The binder covered a largely polar surface of its target, a nuclear transport factor 2 family protein from Bacteroidota. This patch comprised a helix rich in charged side chains, two loops and parts of the neighbouring strands. All structures and binding effects described here were model predictions, and experiments might show something different.

Target sequence: MPIINVKTDCGNAPKREFLKNFRIAMAKGNHGFLLNSVTDDIVWNVVGGKLTEGKDSYSKELKQVLSNDTKVLTIHQILSHGKEGAINGTIETETGDVIEFSEFYVFQGAKGDKIKSIITYLIQVK

Starting sequence of the 93-residue minibinder: SEALKAEFLKQVEELKERLKKAKSTSEMREILRELYRIARQAADRFEAASGGKGSDEFIDWLVAKKKEMIRFFFKERRKLEERMAAAGLPPNN

The predicted pose of the binder on its target:
């Protein structure tokens, strides 16, 4: 089980709370939650890496990514406005690598909707 | 695809042997990093060769084998850490 550090307060902002839980689910390898949290036409763009379009491709890539163990997840900032959201933080892997991430999200609609797109930036710092 | 599976399993067996002989957690972490690399490589090679057909089944198989090796990694790391503790050494950071 990974160590989870959240350095921000989501307050009464449901989309910020959802993004927090989404990123924690990624660190814990909860494939079912992550798959159910996105639209059928999900676009996941890891900049400089893999681009997936559609739920089937998303699911396959997610299985591969989730099979890598996270040792520590630290979430620094979570922002939301309208249909958009953003999160950044740090991942330490069991390999000892330290990765800074920043992600931008677009939701399908205004109320607790599923994620329509994700853009992920990763920078390995150690 | 059977050739890709056989190649991956051969690589994993080589990593298991290296892991059993590892003398430090740093060395073990390098072996884990190599596991991640060869697993990604196998997935990419299959996708390129198959055009995506049958890729769900291959990915599920690959992830299962990768997870088996990761469990083996944690088991071997625990053994090393226990030997270090019994010898009065601090945990390897």

The binder met the target with its second and third helices. From helix 2, Arg29, Leu32 and Arg33 lay against the target loop containing Glu94 and Thr95, while Arg40 and Asp44 paired with the target's Glu61 and Lys50. Helix 3 ran past the target's Lys60, Lys63 and Ser67 and reached Glu94. Each candidate carried one mutation and was compared with the template, the best design up to that point.

The first candidate, p.Arg33Glu in helix 2, scored far below the template. Arginine had formed a salt bridge with the target's Asp97, rested against Thr95 and hydrogen-bonded to its backbone. Glutamate could not donate that bond and would be expected to repel Asp97. The mutant could not be placed on the target with confidence, so this explanation remained an inference.

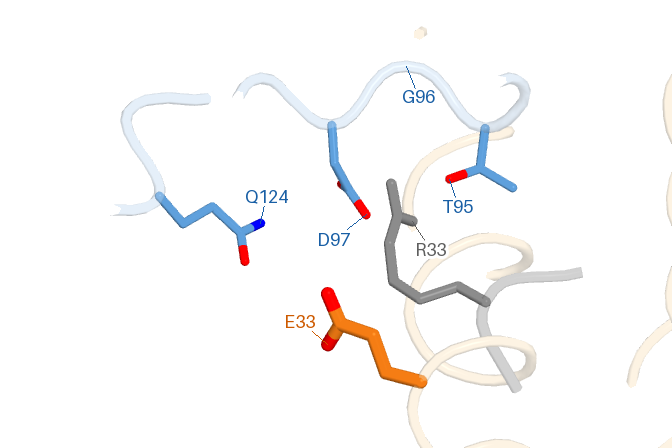
The p.Arg33Glu site beside target Thr95, Gly96, Asp97 and Gln124, with the old side chain in gray, the new one in orange and target residues in blue. Here and below, any dashes link polar atoms that lie close in one sampled model; only those that persist from model to model count as bonds in the text.

With p.Arg77Gln in helix 3, computed binding went down. The arginine's salt bridge to the target's Glu94 disappeared, and neutral glutamine found no lasting partner. New hydrogen bonds elsewhere, including one from binder Arg29 to the backbone of target Thr95, apparently did not compensate.

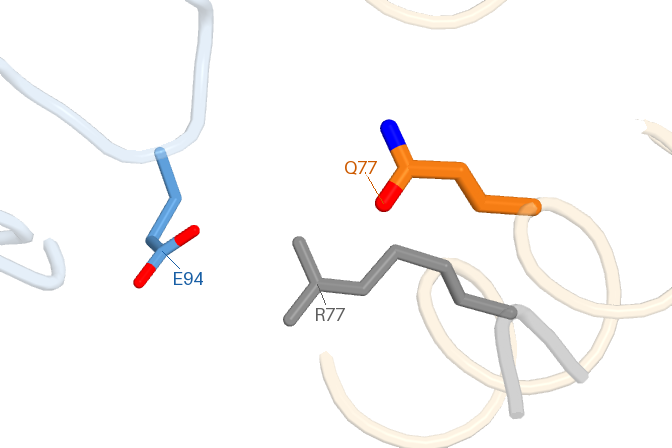
The p.Arg77Gln site with target Glu94.

Also in helix 3, p.Lys67Phe underperformed in silico. The lysine had only brushed the target's Ser67, and the mutant's position on the target was uncertain. A bulky aromatic ring may have suited this polar edge poorly, but the contacts offered no firm explanation.

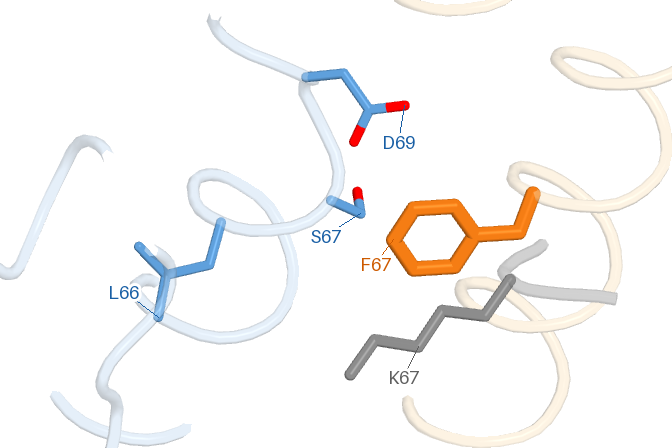
The p.Lys67Phe site near target Leu66, Ser67 and Asp69.

Position 33 was changed again in p.Arg33Ile, and the modelled interface deteriorated. Isoleucine could supply neither the salt bridge to target Asp97 nor the hydrogen bond to Thr95, and again no reliable binding arrangement emerged. Together, the two substitutions suggested that losing the arginine was costly and that reversing its charge cost more.

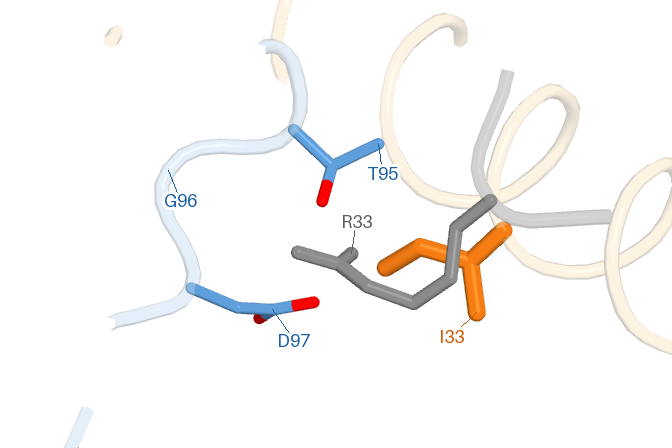
The p.Arg33Ile site beside target Thr95, Gly96 and Asp97.

Near the start of helix 3, p.Ser55Gln left computed binding essentially unchanged. Serine had both touched and hydrogen-bonded to the target's Lys60, whereas glutamine only touched it. Binder Glu47 gained a salt bridge with target Lys50, which may have offset the loss. The starting design remained the template.

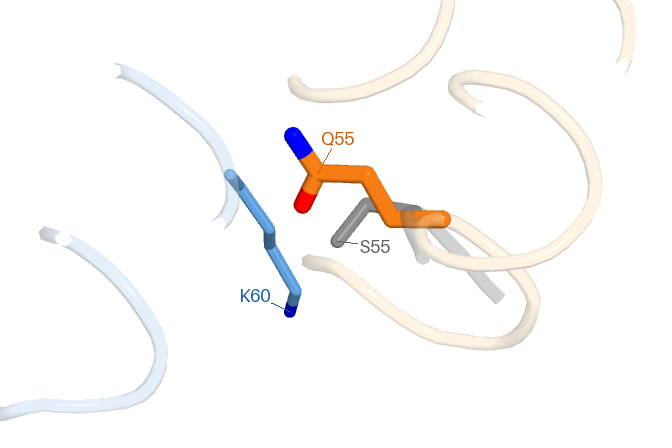
The p.Ser55Gln site with target Lys60.

Farther along helix 3, p.Ile70Lys scored far above the template. Isoleucine had merely grazed the target's Ser67 and Asp69. Lysine formed a salt bridge with Asp69, donated a hydrogen bond to the backbone of Ser67 and lay against Thr95. Its flexible, positively charged side chain probably satisfied oxygen atoms that a hydrocarbon could not.

The neighbouring contacts shifted too. Binder Arg29 settled against target Gly96 and Asp97 and formed a salt bridge with the latter, while binder Arg33 left Thr95 and Leu32 left Glu94. This candidate became the template.

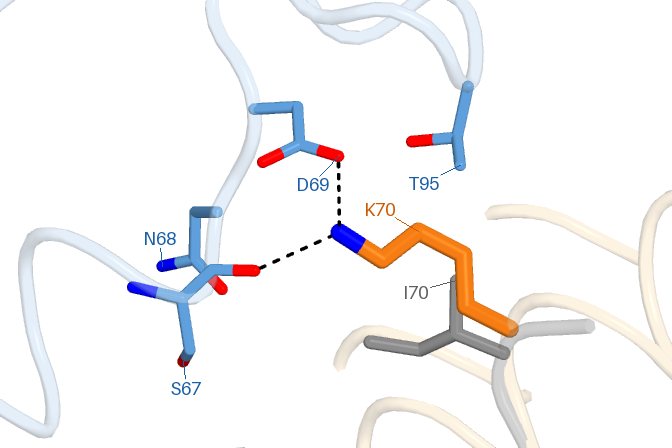
The p.Ile70Lys site among target Ser67, Asn68, Asp69 and Thr95, with the old binder laid onto the new pose.

On that background, p.Ser55Glu was expected to reduce affinity sharply. Glutamate kept serine's contact with the target's Lys60 and even added a salt bridge to it. However, binder Arg29 lost its hold on target Gly96 and Asp97, and Arg33 returned to Thr95. Since glutamine had been tolerated on the earlier template, charge seemed a likelier cause than size. An attractive local pair could evidently accompany a poorer interface overall.

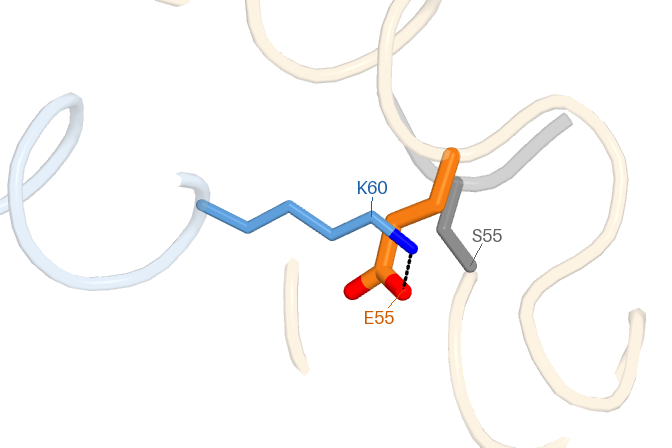
The p.Ser55Glu site with target Lys60.

In helix 2, p.Leu32Val outperformed the template in silico. Leucine had rested on the target's Thr95, which the shorter valine hardly reached. The smaller side chain may have eased crowding at this loop, although the contacts themselves did not explain the gain. Val32 joined Lys70 in the new template.

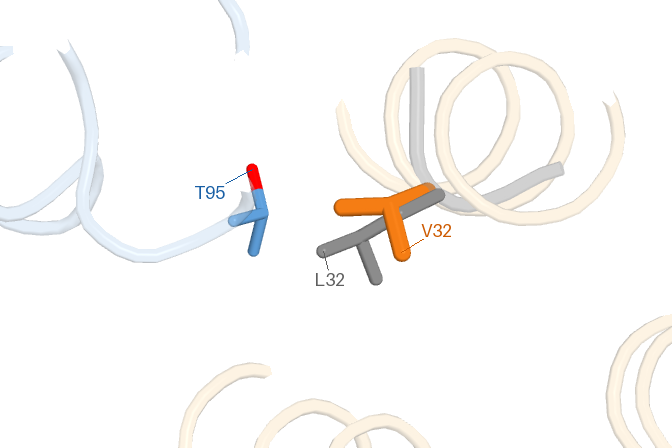
The p.Leu32Val site with target Thr95.

Computed binding went down with p.Asp56Ser, early in helix 3. The binder's aspartate had sat close to the like charge of the target's own Asp56, but it had also formed a salt bridge with target Lys63. Serine removed the repulsion and kept only a hydrogen bond to that lysine. Binder Ser55 and Ile59 also lost contact with target Lys60, though Gly54 gained a backbone hydrogen bond to it. The salt bridge and packing were apparently worth more than the relief.

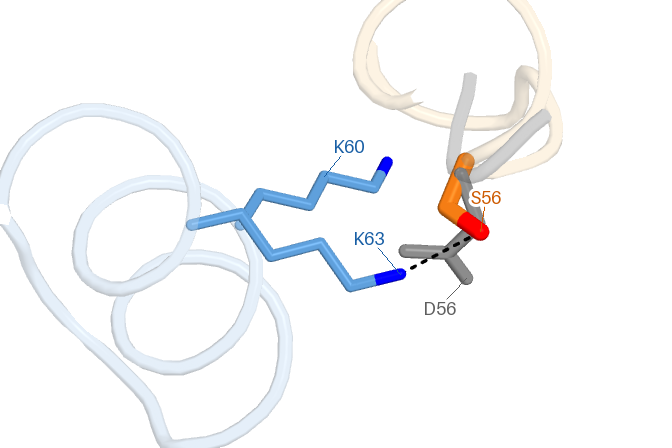
The p.Asp56Ser site with target Lys60 and Lys63.

The mutation p.Ala49Leu, late in helix 2, scored level with the template. Neither alanine nor leucine made sustained contact with the target, so the added bulk presumably had nothing to act on. Alanine was kept.

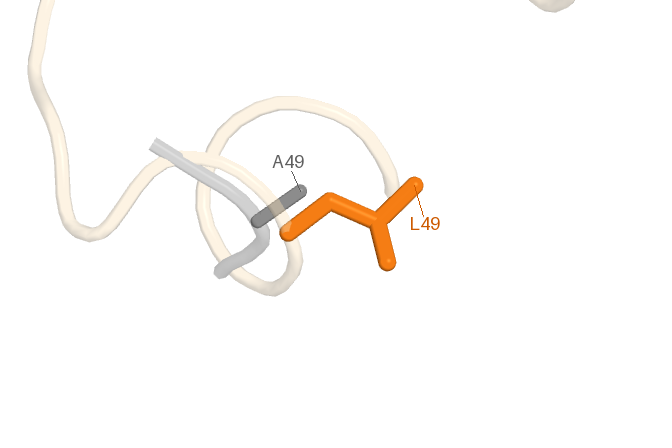
The p.Ala49Leu site, with no target residue near enough to be drawn.

For p.Phe74Asn in helix 3, the modelled interface deteriorated greatly. The phenylalanine ring had lain against the target's Glu94 and Thr95, whereas asparagine engaged nothing consistently. Even polar residues carry nonpolar carbon atoms, and the broad ring probably covered those of this loop in a way that a small amide could not.

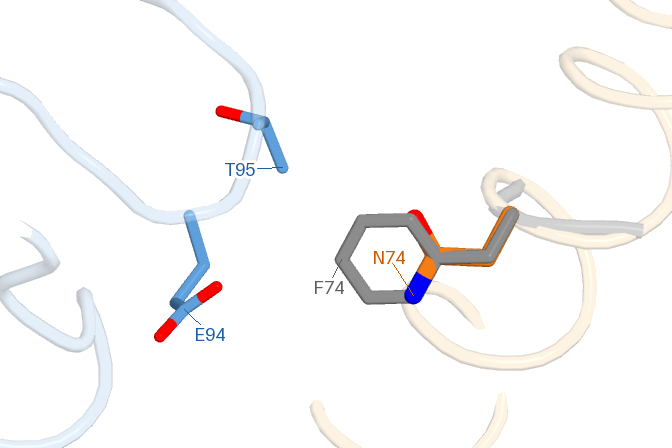
The p.Phe74Asn site with target Glu94 and Thr95.

The candidate carrying p.Arg29Asn in helix 2 scored far below the template. Arginine had stretched across the target's Thr95, Gly96 and Asp97, forming a salt bridge with Asp97. Asparagine reached only Thr95, touching it and hydrogen-bonding to its backbone. Binder Phe73 and Phe74 also came away from Thr95, and Arg33 from target Gln124. The arginine's length and charge seemed to help seat both helices on the loop.

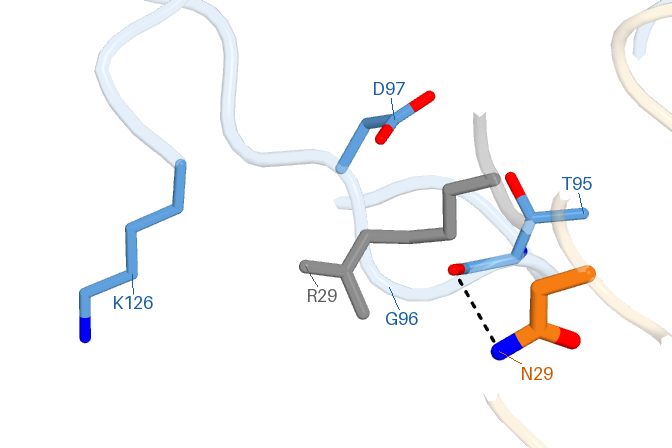
The p.Arg29Asn site near target Thr95, Gly96, Asp97 and Lys126.

With p.Arg71Lys in helix 3, computed binding stayed about the same. The exchange preserved the positive charge, and neither side chain had a stable partner on the target. The template retained arginine.

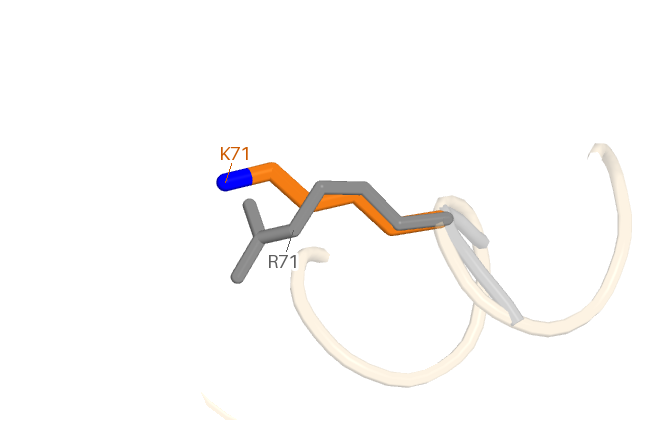
The p.Arg71Lys site, with no target residue near enough to be drawn.

In the same helix, p.Ile59His was expected to reduce affinity. Isoleucine had nestled against the target's Lys60 and Lys63, while histidine kept only Lys60. Binder Ser55 lost its contact with Lys60, although Glu47 and Gly54 gained contacts there. A branched hydrocarbon probably fitted the aliphatic stems of these lysines better than a polar ring did.

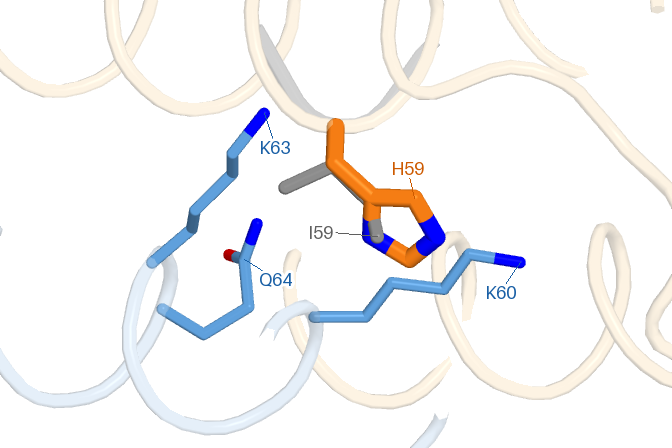
The p.Ile59His site with target Lys60, Lys63 and Gln64.

Another substitution at position 77, p.Arg77Glu, underperformed in silico. In this template the arginine donated a hydrogen bond to the backbone of target Thr95, and glutamate made no persistent contact. Glutamine had also lost touch with the loop earlier, so the position appeared to need arginine's reach and positive, hydrogen-donating tip.

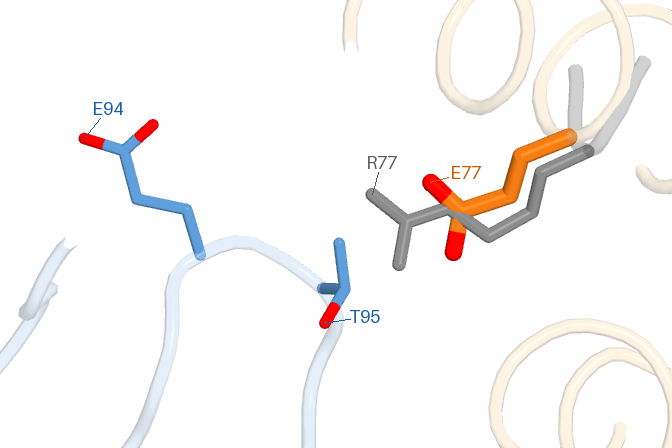
The p.Arg77Glu site with target Glu94 and Thr95.

The modelled interface deteriorated with p.Asp60Gln in helix 3. Aspartate had formed a salt bridge with the target's Lys63, which neutral glutamine scarcely touched. As at binder position 56, a negative charge seemed to serve this lysine better than an uncharged polar group.

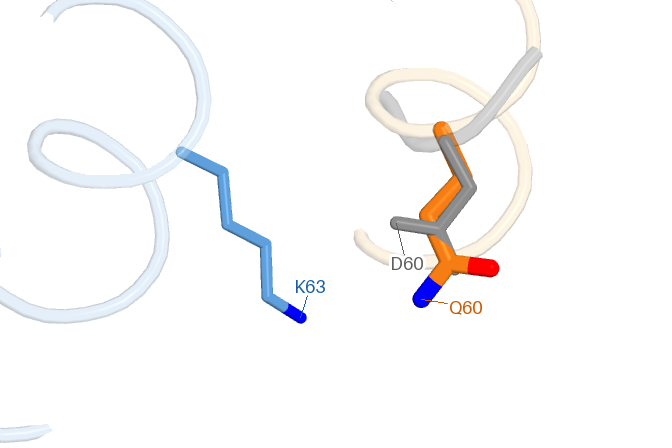
The p.Asp60Gln site with target Lys63.

The best design overall therefore carried p.Leu32Val and p.Ile70Lys. It scored far above the starting design, and its interface was predicted with confidence.

Final sequence: SEALKAEFLKQVEELKERLKKAKSTSEMREIVRELYRIARQAADRFEAASGGKGSDEFIDWLVAKKKEMKRFFFKERRKLEERMAAAGLPPNN

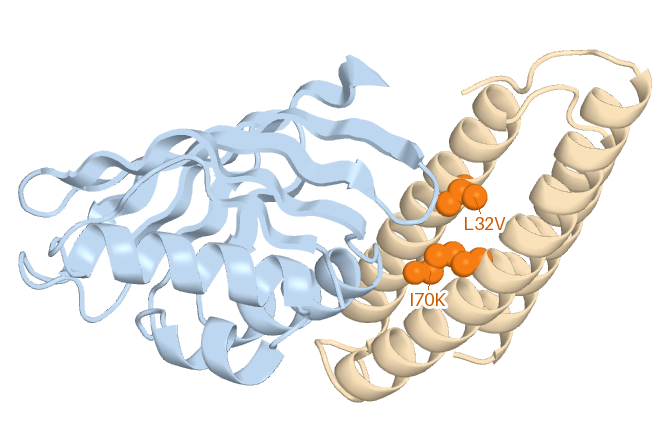
The whole final complex, with the target in pale blue, the binder in pale orange and the side chains that differ from the start as orange spheres.

The predictions favoured long, positively charged side chains facing the target's acidic residues and exposed loop backbone. Binder Arg29 and Arg33 paired with target Asp97, Lys70 engaged Asp69 and the backbone of Ser67, and Arg77 reached the backbone of Thr95. Around the target's Glu94 and Thr95, they favoured an aromatic ring at binder position 74 and, for less clear reasons, valine over leucine at position 32.

Along the target's helix the predicted preference in charge was reversed. Target Lys63 was best served by binder Asp56 and Asp60, with hydrophobic Ile59 lying against both it and Lys60. Binder Tyr36, Arg40, Asp44 and Lys66 also contacted the target but were never varied, while the changes at positions 49 and 71 made little difference.

The predictions argued against shortening, neutralising or reversing the loop-facing arginines, removing the charges beside target Lys63, and placing polar residues at binder positions 59 or 74. They also disfavoured phenylalanine at binder position 67 and glutamate at 55, where a new salt bridge came with the loss of contacts across the interface.